Reading a nanobody interface on the dioxygenase subunit LigB

The target is the catalytic LigB subunit of an aromatic ring-opening dioxygenase from Streptosporangiaceae. The site is made mostly of loops, with a few helical residues, and is rich in proline, leucine and valine.

Target sequence: MIVAACCVPQTPLLLPGLTGGPVAEVEELRTAALAAAQTVVGQTLVGGGVNEIVVVGGAPRTGSYPADAPTPAGRLAPAPGRRPAPGSLPVPLAVGRSLLAGHPVLLTLQGVDEHASPRSCGELGHEIAARPGRIGLVVVGDGSARREEKAPGYVDPRALEADAAIGDALASADLPALAALNPGLCDDLLIRGRAAWQVLAAATESTSQTHGTSWTAHTLYGGAPFGVAYWSVTWLPHPTPQA

Starting nanobody: DVQLVESGGGLVQAGGSLRVSCAASGRTSSIFAMGWFRQAPGKEREFVAAILTIPAVAYYADSVKGRFTISRDSAKNTVYLQMNSLKPEDTAVYYCAAADTVSDGGLSDPGAYDYWGQGTQVTVSS

Predicted complex (target, then binder):
Amino acid sequence: MIVAACCVPQTPLLLPGLTGGPVAEVEELRTAALAAAQTVVGQTLVGGGVNEIVVVGGAPRTGSYPADAPTPAGRLAPAPGRRPAPGSLPVPLAVGRSLLAGHPVLLTLQGVDEHASPRSCGELGHEIAARPGRIGLVVVGDGSARREEKAPGYVDPRALEADAAIGDALASADLPALAALNPGLCDDLLIRGRAAWQVLAAATESTSQTHGTSWTAHTLYGGAPFGVAYWSVTWLPHPTPQA
Amino acid sequence: DVQLVESGGGLVQAGGSLRVSCAASGRTSSIFAMGWFRQAPGKEREFVAAILTIPAVAYYADSVKGRFTISRDSAKNTVYLQMNSLKPEDTAVYYCAAADTVSDGGLSDPGAYDYWGQGTQVTVSS
């Protein structure tokens, strides 16, 4: 059953050591994301028994990735068209893993095709919730990259309204609103978190239906310091499961 | 797979400007970073500049900061390096690189990049 969840950014800016020294806006994002992930770890470890953290994030294909995926070596040759080394992680899963560094938990890295249908996302969410033991979710996703002039994509006037609706749904654990996110609109607006949030919505709904759990959301961060919408939010069960 | 093709290299006088470009083709949707490296004869390959695709954040080696600008056209999957106030020390083969997976190295580490172009020669005469 799902015992806690968080939503955090998928941005590579959260990866330690990727870009050099800190920028104040990145440290604010990192602090909130770490706090959200720590809350999920803490809630998952309380009960004893089998405990698992599942990172859910966009990937080229739906599937599990090794939690200890090695880093590539020997990339210095100037050869055209070289393939990536086996075992490297998609960015969203690498971000989620990095937020969990130093925690002695069973870790699963679950990729979801970022273009997966809402039905496929729902099926994956139900499968995760059906796993044995206590499961904490760390769901990584970004909002639109088309919000404003400094945005990585060209400005689209629909982006601000779409991100506001997503932010409201995350901040209130509005499972129907997340399940109803339109894949075509999200793709147009470069909203890369849609599939992962739909997995979350289905997994938490499945737990609510099976165990009578309701969800309380707490917002730790919401903003777009680099023209991309980011959130850090925790979802905790109500009433809190007793140890 | 991803293919990278550089263009725009050439001969320029010191103090002049040059723009090189790198077009990415193939399975480009997972690329999260693109960068430029350079190698002068008898020297090791060195970092010049990199840009994240989302968010569009740029990073520079100290030796080129303030003179070089990296930018990206997301619609064309093309990255540019505008090189101003060129010096003879900037003479090198300039290589484009791209990453679609995360590794241990930061963006200044060549080992962080999964794909490489063939390079384009930039020669700065005194």
């Amino acid at each position: 059953m799902i015992v806690a969840a968080c939503c955090v950014p998928q941005t590579p800016l959260l990866l330690p050591g990727l870009t050099g020294g800190p920028v104040a806006e990145v440290e604010e994002l990192r602090t909130a994301a770490l706090a959200a992930a720590q809350t999920v770890v803490g809630q998952t470890l309380v009960g004893g028994g089998v405990n698992e953290i599942v990172v859910v994030g966009g990937a080229p294909r739906t599937g599990s990735y090794p939690a200890d995926a090695p880093t590539p070596a020997g990339r210095l040759a100037p050869a055209p068209g070289r393939r990536p080394a086996p075992g490297s992680l998609p960015v969203p899963l690498a971000v989620g893993r990095s937020l969990l560094a130093g925690h002695p938990v069973l870790l699963t890295l679950q990729g979801v095709d970022e273009h997966a249908s809402p039905r496929s996302c729902g099926e994956l969410g139900h499968e995760i919730a059906a796993r044995p033991g206590r499961i904490g979710l760390v769901v990584v996703g970004d909002g639109s990259a088309r919000r404003e002039e400094k945005a990585p994509g060209y400005v689209d006037p629909r982006a601000l309204e779409a991100d506001a609706a997503i932010g409201d749904a995350l901040a209130s654990a509005d499972l129907p609103a997340l399940a109803a996110l339109n894949p075509g609109l999200c793709d147009d607006l470069l909203i890369r978190g849609r599939a992962a949030w739909q997995v979350l919505a289905a997994a938490t709904e499945s737990t609510s239906q099976t165990h009578g759990t309701s969800w309380t959301a707490h917002t730790l961060y919401g903003g777009a310091p680099f023209g991309v919408a980011y959130w850090s939010v925790t979802w905790l069960p109500h009433p809190t499961p007793q140890a | 797979d991803v293919q990278l093709v550089e263009s725009g290299g050439g001969l320029v006088q010191a103090g002049g400007s040059l723009r090189v470009s790198c077009a990415a083709s193939g399975r480009t949707s997972s690329i999260f970073a693109m960068g430029w490296f350079r190698q002068a004869p008898g020297k090791e390959r060195e970092f010049v500049a990199a840009i994240l695709t989302i968010p569009a954040v740029a990073y520079y080696a100290d030796s080129v900061k303030g003179r070089f600008t990296i930018s990206r056209d997301s619609a064309k999957n093309t990255v540019y390096l505008q090189m101003n106030s060129l010096k003879p020390e900037d003479t090198a083969v300039y290589y484009c690189a791209a990453a679609d997976t995360v590794s241990d190295g930061g963006l200044s580490d060549p080992g962080a990049y999964d794909y490489w172009g063939q390079g384009t020669q930039v020669t700065v005469s005194s």

Residues are numbered sequentially along each chain, not by an antibody scheme, and every mutation is in the nanobody. All structures and changes in binding here come from computation, not experiment.

Q: Leu107 in CDR3 rests against target Leu18 and shares a backbone hydrogen bond with it, while Tyr113 grazes target Arg75. What does L107R + Y113W do?

A: It is predicted to diminish binding sharply, and the mutant has no reliable placement on the target. Arginine may be too polar a partner for a leucine, though the tryptophan could also contribute.

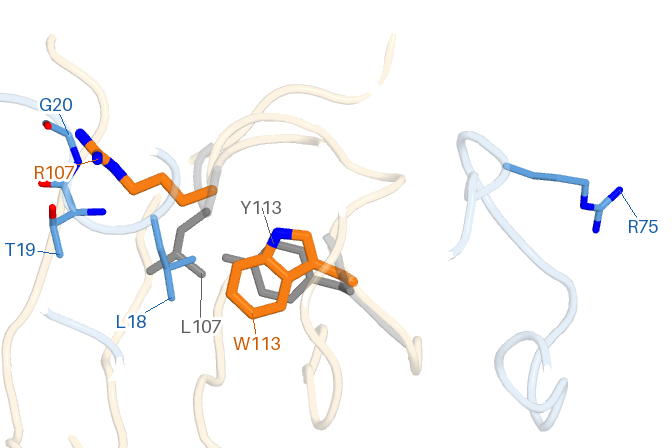
L107R + Y113W near target Leu18 and Arg75, with old side chains gray, new ones orange and target residues blue. Throughout, dashed lines are the polar contacts of just the one model drawn; the text goes by what most predictions agree on, which may be fewer bonds.

Q: Ser30 in CDR1 brushes target Pro60. In CDR3, Ser103 skims target Thr71, Pro72 and Arg75, and Asp104 hydrogen-bonds to target Thr71. What about S30G + S103T + D104A?

A: This mutant is predicted to bind more tightly and becomes the best design so far. Gly30 makes no lasting contact, but Thr103 leans on target Pro72, and Ala104 meets target Ala73 and forms a backbone hydrogen bond with Pro72. Small, less polar side chains may suit this loop, though no single mutation can be credited.

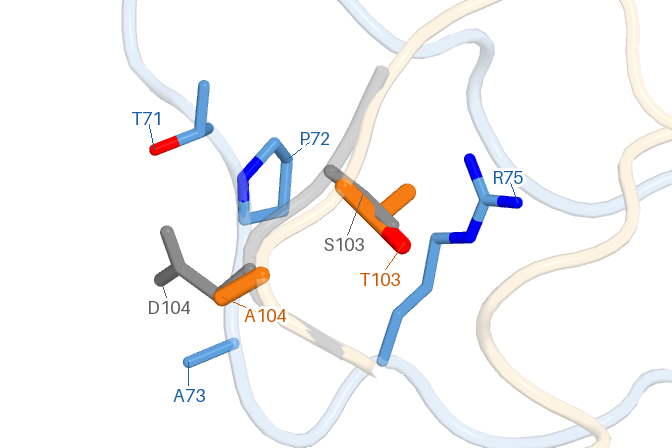
D104A and S103T beside target Thr71, Pro72 and Ala73.

Q: Pro55 in CDR2 lies against target Leu13 and Phe226, and Gly106 in CDR3 lightly touches target Gly17 and Leu18. How does P55G + G106N fare?

A: It is far inferior by the score, with no dependable docking. Losing the proline ring plausibly costs both nonpolar contact and loop stiffness, and asparagine may add crowding.

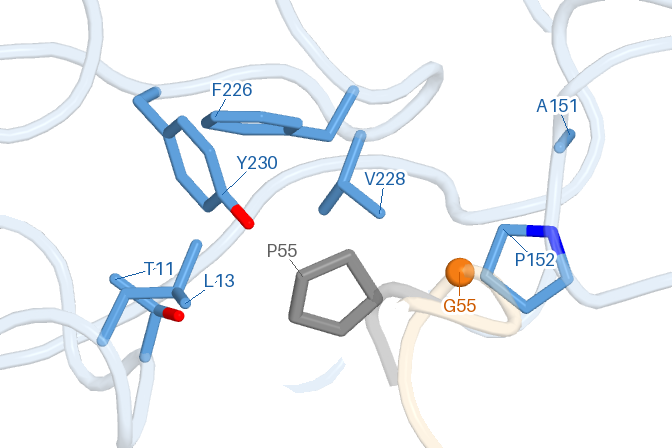
P55G near target Leu13 and Phe226.

Q: Gly30 has no regular partner, and Tyr115 in CDR3 only grazes target Arg83. What follows from G30N + Y115L?

A: The pair is predicted to boost binding and is carried forward. The nanobody shifts: Leu115 settles against target Gly81 and Arg82, and Asn30 brushes target Pro60, Glu114 and Arg192. Its Asp100 gains a salt bridge to target Arg82 and its Thr101 a hydrogen bond to target Ser88, while backbone bonds to target Pro72 and Arg75 disappear. The benefit may lie in the new seating as a whole.

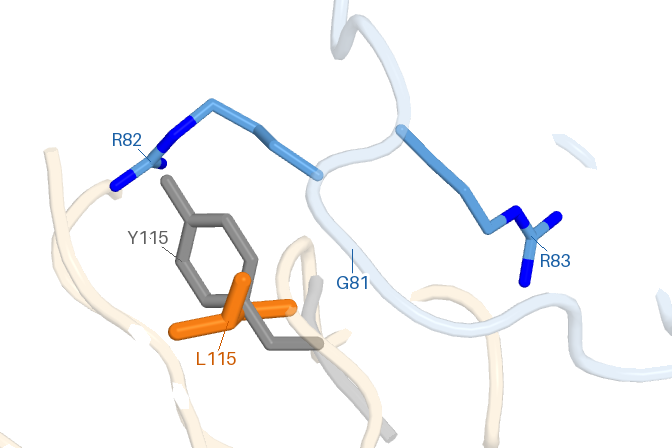
Y115L alongside target Gly81, Arg82 and Arg83.

Q: Val57 in CDR2 skims target Phe226. In CDR3, Thr101 contacts target Ser88 and Leu89, while Val102 nestles among target Leu15, Val91 and Ala94 and bonds to the backbone of Leu89. What of V57P + T101G + V102A?

A: The mutant is predicted to bind much more weakly, and its position is uncertain. Trimming the two CDR3 residues removes a hydroxyl and probably underfills a hydrophobic hollow; the proline might also distort CDR2.

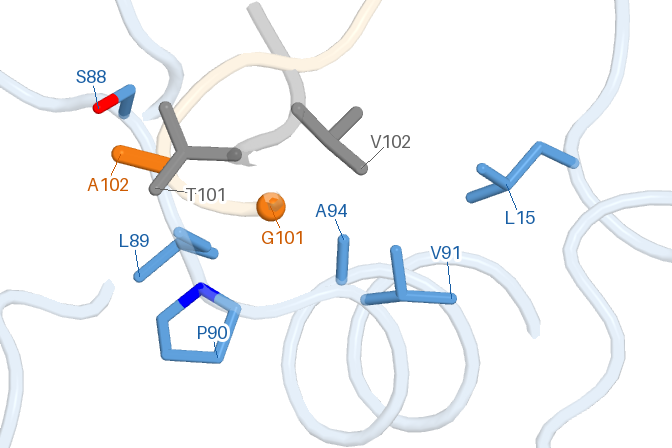
V102A and T101G among target Leu15, Ser88, Leu89 and Val91.

Q: Phe32 in CDR1 covers target Pro12, Leu18 and Val91, Leu52 in CDR2 meets target Pro12 and Leu13, and Asp100 pairs with target Arg82. How is F32I + L52M + D100E received?

A: By the score it is greatly inferior, and no trustworthy complex emerges. Each mutation preserves broad chemical character, which suggests that shape matters at one or more of these positions.

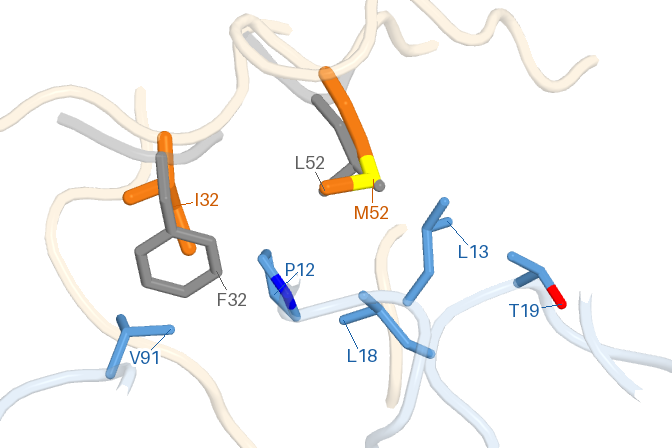
L52M and F32I facing target Pro12, Leu13, Leu18 and Val91.

Q: Ala104 now rests on target Pro72, and Leu107 still holds target Leu18. What happens with A104G + L107R?

A: A steep drop in binding is predicted, with no settled arrangement. Both mutants carrying Arg107 behave this way, pointing toward a need for nonpolar contact there, though neither tests it alone.

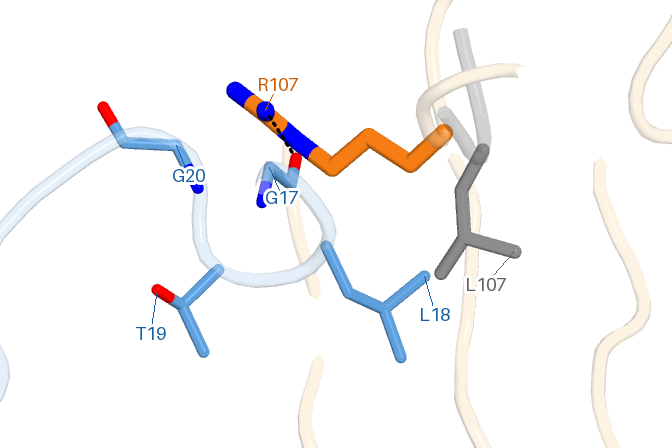
L107R next to target Gly17, Leu18 and Thr19.

Q: Asn30 lightly touches target Pro60, Glu114 and Arg192, and Tyr59 in CDR2 lies against target Thr19. Where does N30G + Y59F lead?

A: It is predicted to bind more weakly. Phe59 still meets target Thr19, but Gly30 has no stable partner and the nanobody's Phe32 loses target Leu18. Glycine may loosen CDR1, or the tyrosine hydroxyl may matter.

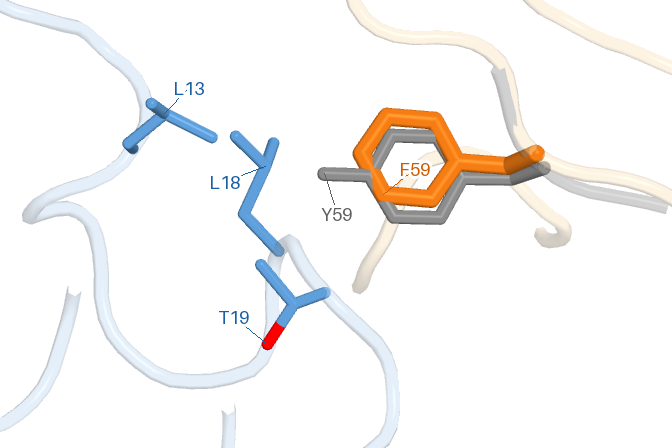
Y59F near target Leu13, Leu18 and Thr19.

Q: Thr53 in CDR2 grazes target Pro152, and Pro55 sits against target Leu13 and Phe226. What comes of T53N + P55F?

A: These mutations are predicted to diminish binding greatly, leaving the docking unresolved. With both glycine and phenylalanine in weaker mutants, proline's compact, rigid ring looks hard to replace.

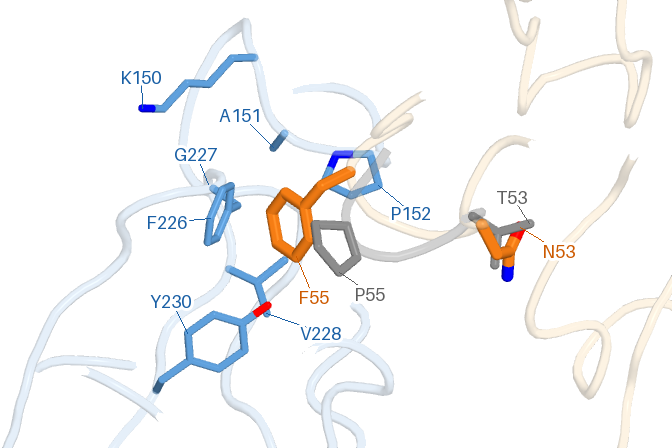
P55F and T53N near target Pro152, Phe226 and Val228.

Q: Asp100 forms its salt bridge with target Arg82, while Gly111 in CDR3 has no consistent contact. What is the effect of D100R + G111V?

A: The mutant is superior by the score and becomes the best design so far. Neither new residue holds the target steadily, and the nanobody's Asp114 and Leu115 also let go of target Arg82. The contacts do not explain the gain, but that salt bridge appears dispensable.

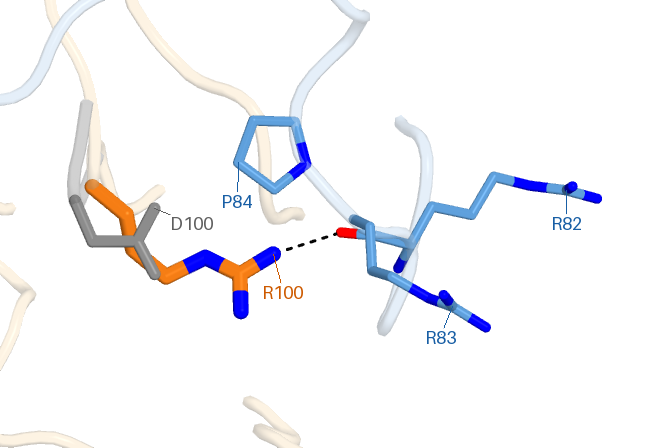
D100R near target Arg82, Arg83 and Pro84.

Q: Leu52 fits against target Pro12 and Leu13, and Thr101 hydrogen-bonds to target Ser88 while touching Leu89. How about L52W + T101I?

A: Much weaker binding is predicted, without a credible placement. Tryptophan may be too bulky for the leucine's space, and isoleucine cannot supply threonine's side-chain hydrogen bond.

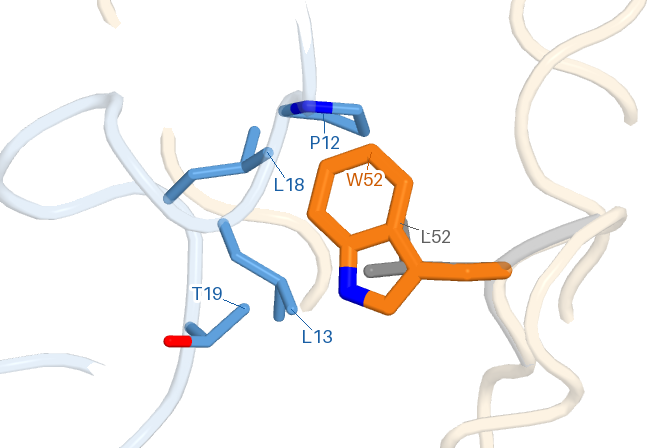
L52W facing target Pro12 and Leu13.

Q: Asn30 now brushes only target Pro60, and Val102 occupies the hollow of target Leu15, Val91 and Ala94. What does N30A + V102L bring?

A: It proves far inferior by the score, and where it sits is unclear. Smaller alanine and larger leucine both appear in weaker mutants, so the hollow may be sized for valine, although other mutations accompany each.

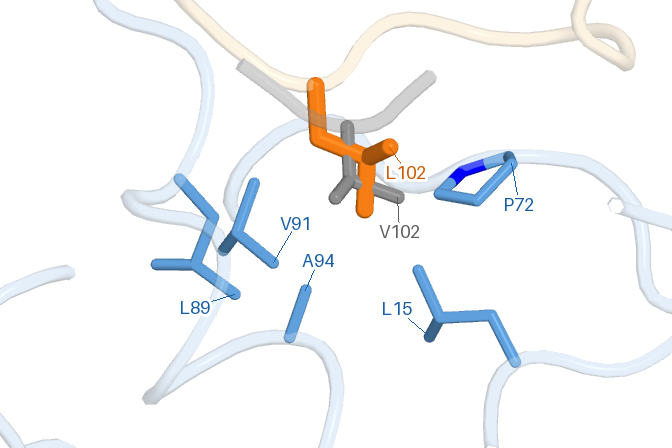
V102L among target Leu15, Leu89, Val91 and Ala94.

Q: Pro55 contacts target Leu13 and Phe226, and Leu107 contacts target Leu18. What results from P55L + L107Q?

A: The mutant is predicted to bind far more weakly and finds no convincing position. Leucine lacks proline's backbone constraint, and glutamine puts a polar group at a greasy contact; either could be responsible.

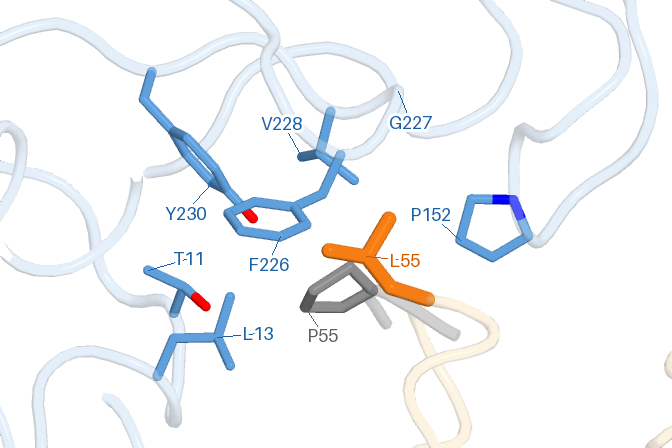
P55L near target Leu13, Phe226 and Val228.

Q: Ala104 now just skims target Thr71, and Val111 has no lasting partner. What if A104D + V111G restores both starting residues?

A: The reversal is predicted to diminish binding heavily. Asp104 presses on target Thr71 without its original hydrogen bond, and Gly111 stays unengaged. An unpaired charge or a more flexible CDR3 might be the cost.

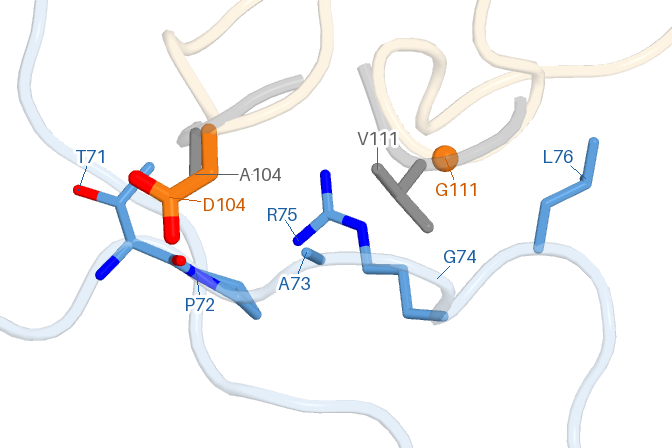
A104D + V111G along the target loop from Thr71 to Leu76.

Q: Gly106 lightly touches target Gly17 and Leu18, and Leu115 now lacks a steady contact. How does G106S + L115Y compare?

A: It is markedly inferior by the score. The new residues keep much the same contacts, but the nanobody's Thr101 loses its bond to target Ser88, while its Asp114 gains a salt bridge to target Arg75. A subtly rearranged CDR3 could account for this.

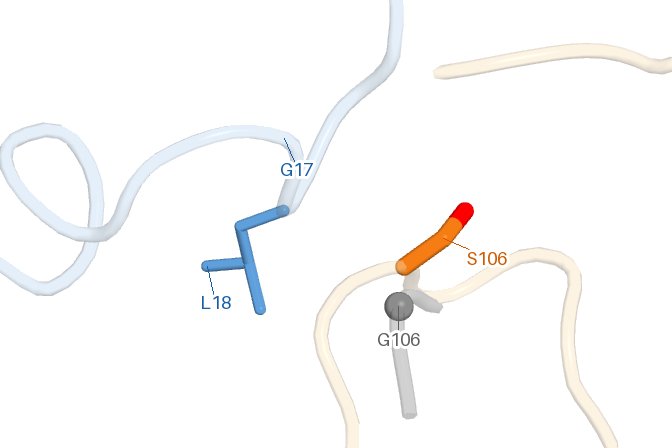
G106S beside target Gly17 and Leu18.

Q: Thr101 engages target Ser88 and Leu89, while Leu115 holds nothing consistently. What do we get from T101I + L115T?

A: Binding is predicted to be much weaker. Ile101 touches target Ser88 but loses the hydrogen bond and the Leu89 contact, and Thr115 finds no regular partner. Like the earlier mutants at 101, this suggests the hydroxyl matters.

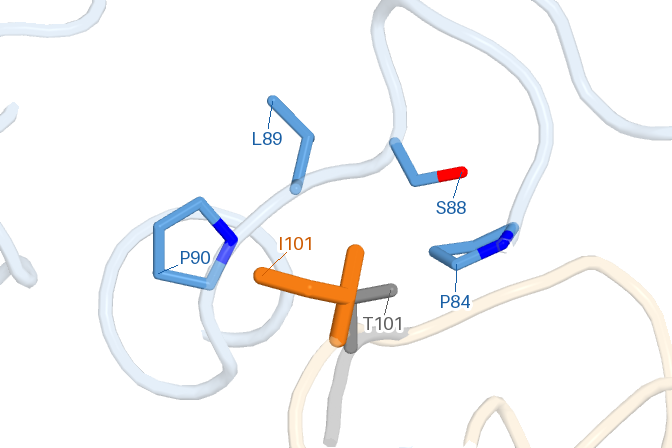
T101I near target Ser88, Leu89 and Pro90.

Q: Ala104 grazes target Thr71, and Val111 makes no persistent contact. What is the verdict on A104H + V111W?

A: The pair is predicted to diminish binding substantially. Yet His104 meets target Thr71, Trp111 spreads over target Gly74, Arg75, Leu76 and Pro78, and the nanobody's Pro110 and Trp116 gain contacts too. These additions do not explain the loss, though the bulk may strain CDR3.

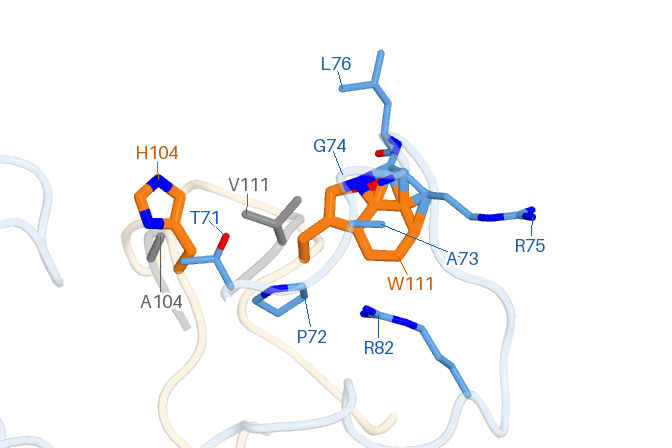
V111W + A104H along target Thr71 to Leu76.

The best design overall is the D100R + G111V mutant, which differs from the start by S30N + D100R + S103T + D104A + G111V + Y115L. It is far superior to the start by the score, and its interface is modelled with confidence.

Final nanobody: DVQLVESGGGLVQAGGSLRVSCAASGRTSNIFAMGWFRQAPGKEREFVAAILTIPAVAYYADSVKGRFTISRDSAKNTVYLQMNSLKPEDTAVYYCAAARTVTAGGLSDPVAYDLWGQGTQVTVSS

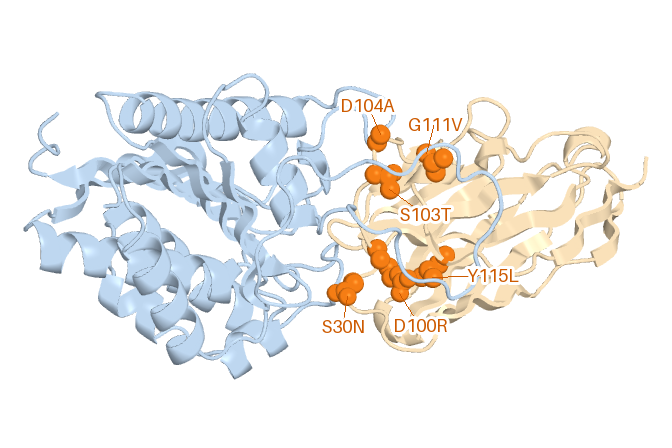
The final complex, with the target pale blue, the nanobody pale orange and side chains that differ from the start as orange spheres.

What this target wants, as the predictions have it, is closely fitted nonpolar contact. They favor the nanobody's aromatic Phe32 and aliphatic Leu52 and Leu107 around target Pro12, Leu13 and Leu18, and compact Val102 among target Leu15, Val91 and Ala94. In CDR2, Ile54, rigid Pro55 and Val57 cover the patch around target Pro152, Phe226 and Val228, and Tyr59 meets target Thr19. The favored polar anchors are Thr101 to target Ser88 and the backbone bonds of Val102 and Leu107 to target Leu89 and Leu18. Framework Asp73 and Ser74 add hydrogen bonds to target Tyr154 and Pro152, respectively.

The predictions disfavor resizing nanobody residues 52 and 102, replacing Pro55 or Gly106, making 107 polar, removing the hydroxyl at 101, and adding charge or bulk at 104. Since mutations always come in groups, these remain inferences. Every predicted gain comes from the margins with the hydrophobic core left intact, and extra contacts or salt bridges there are no guarantee of a better design.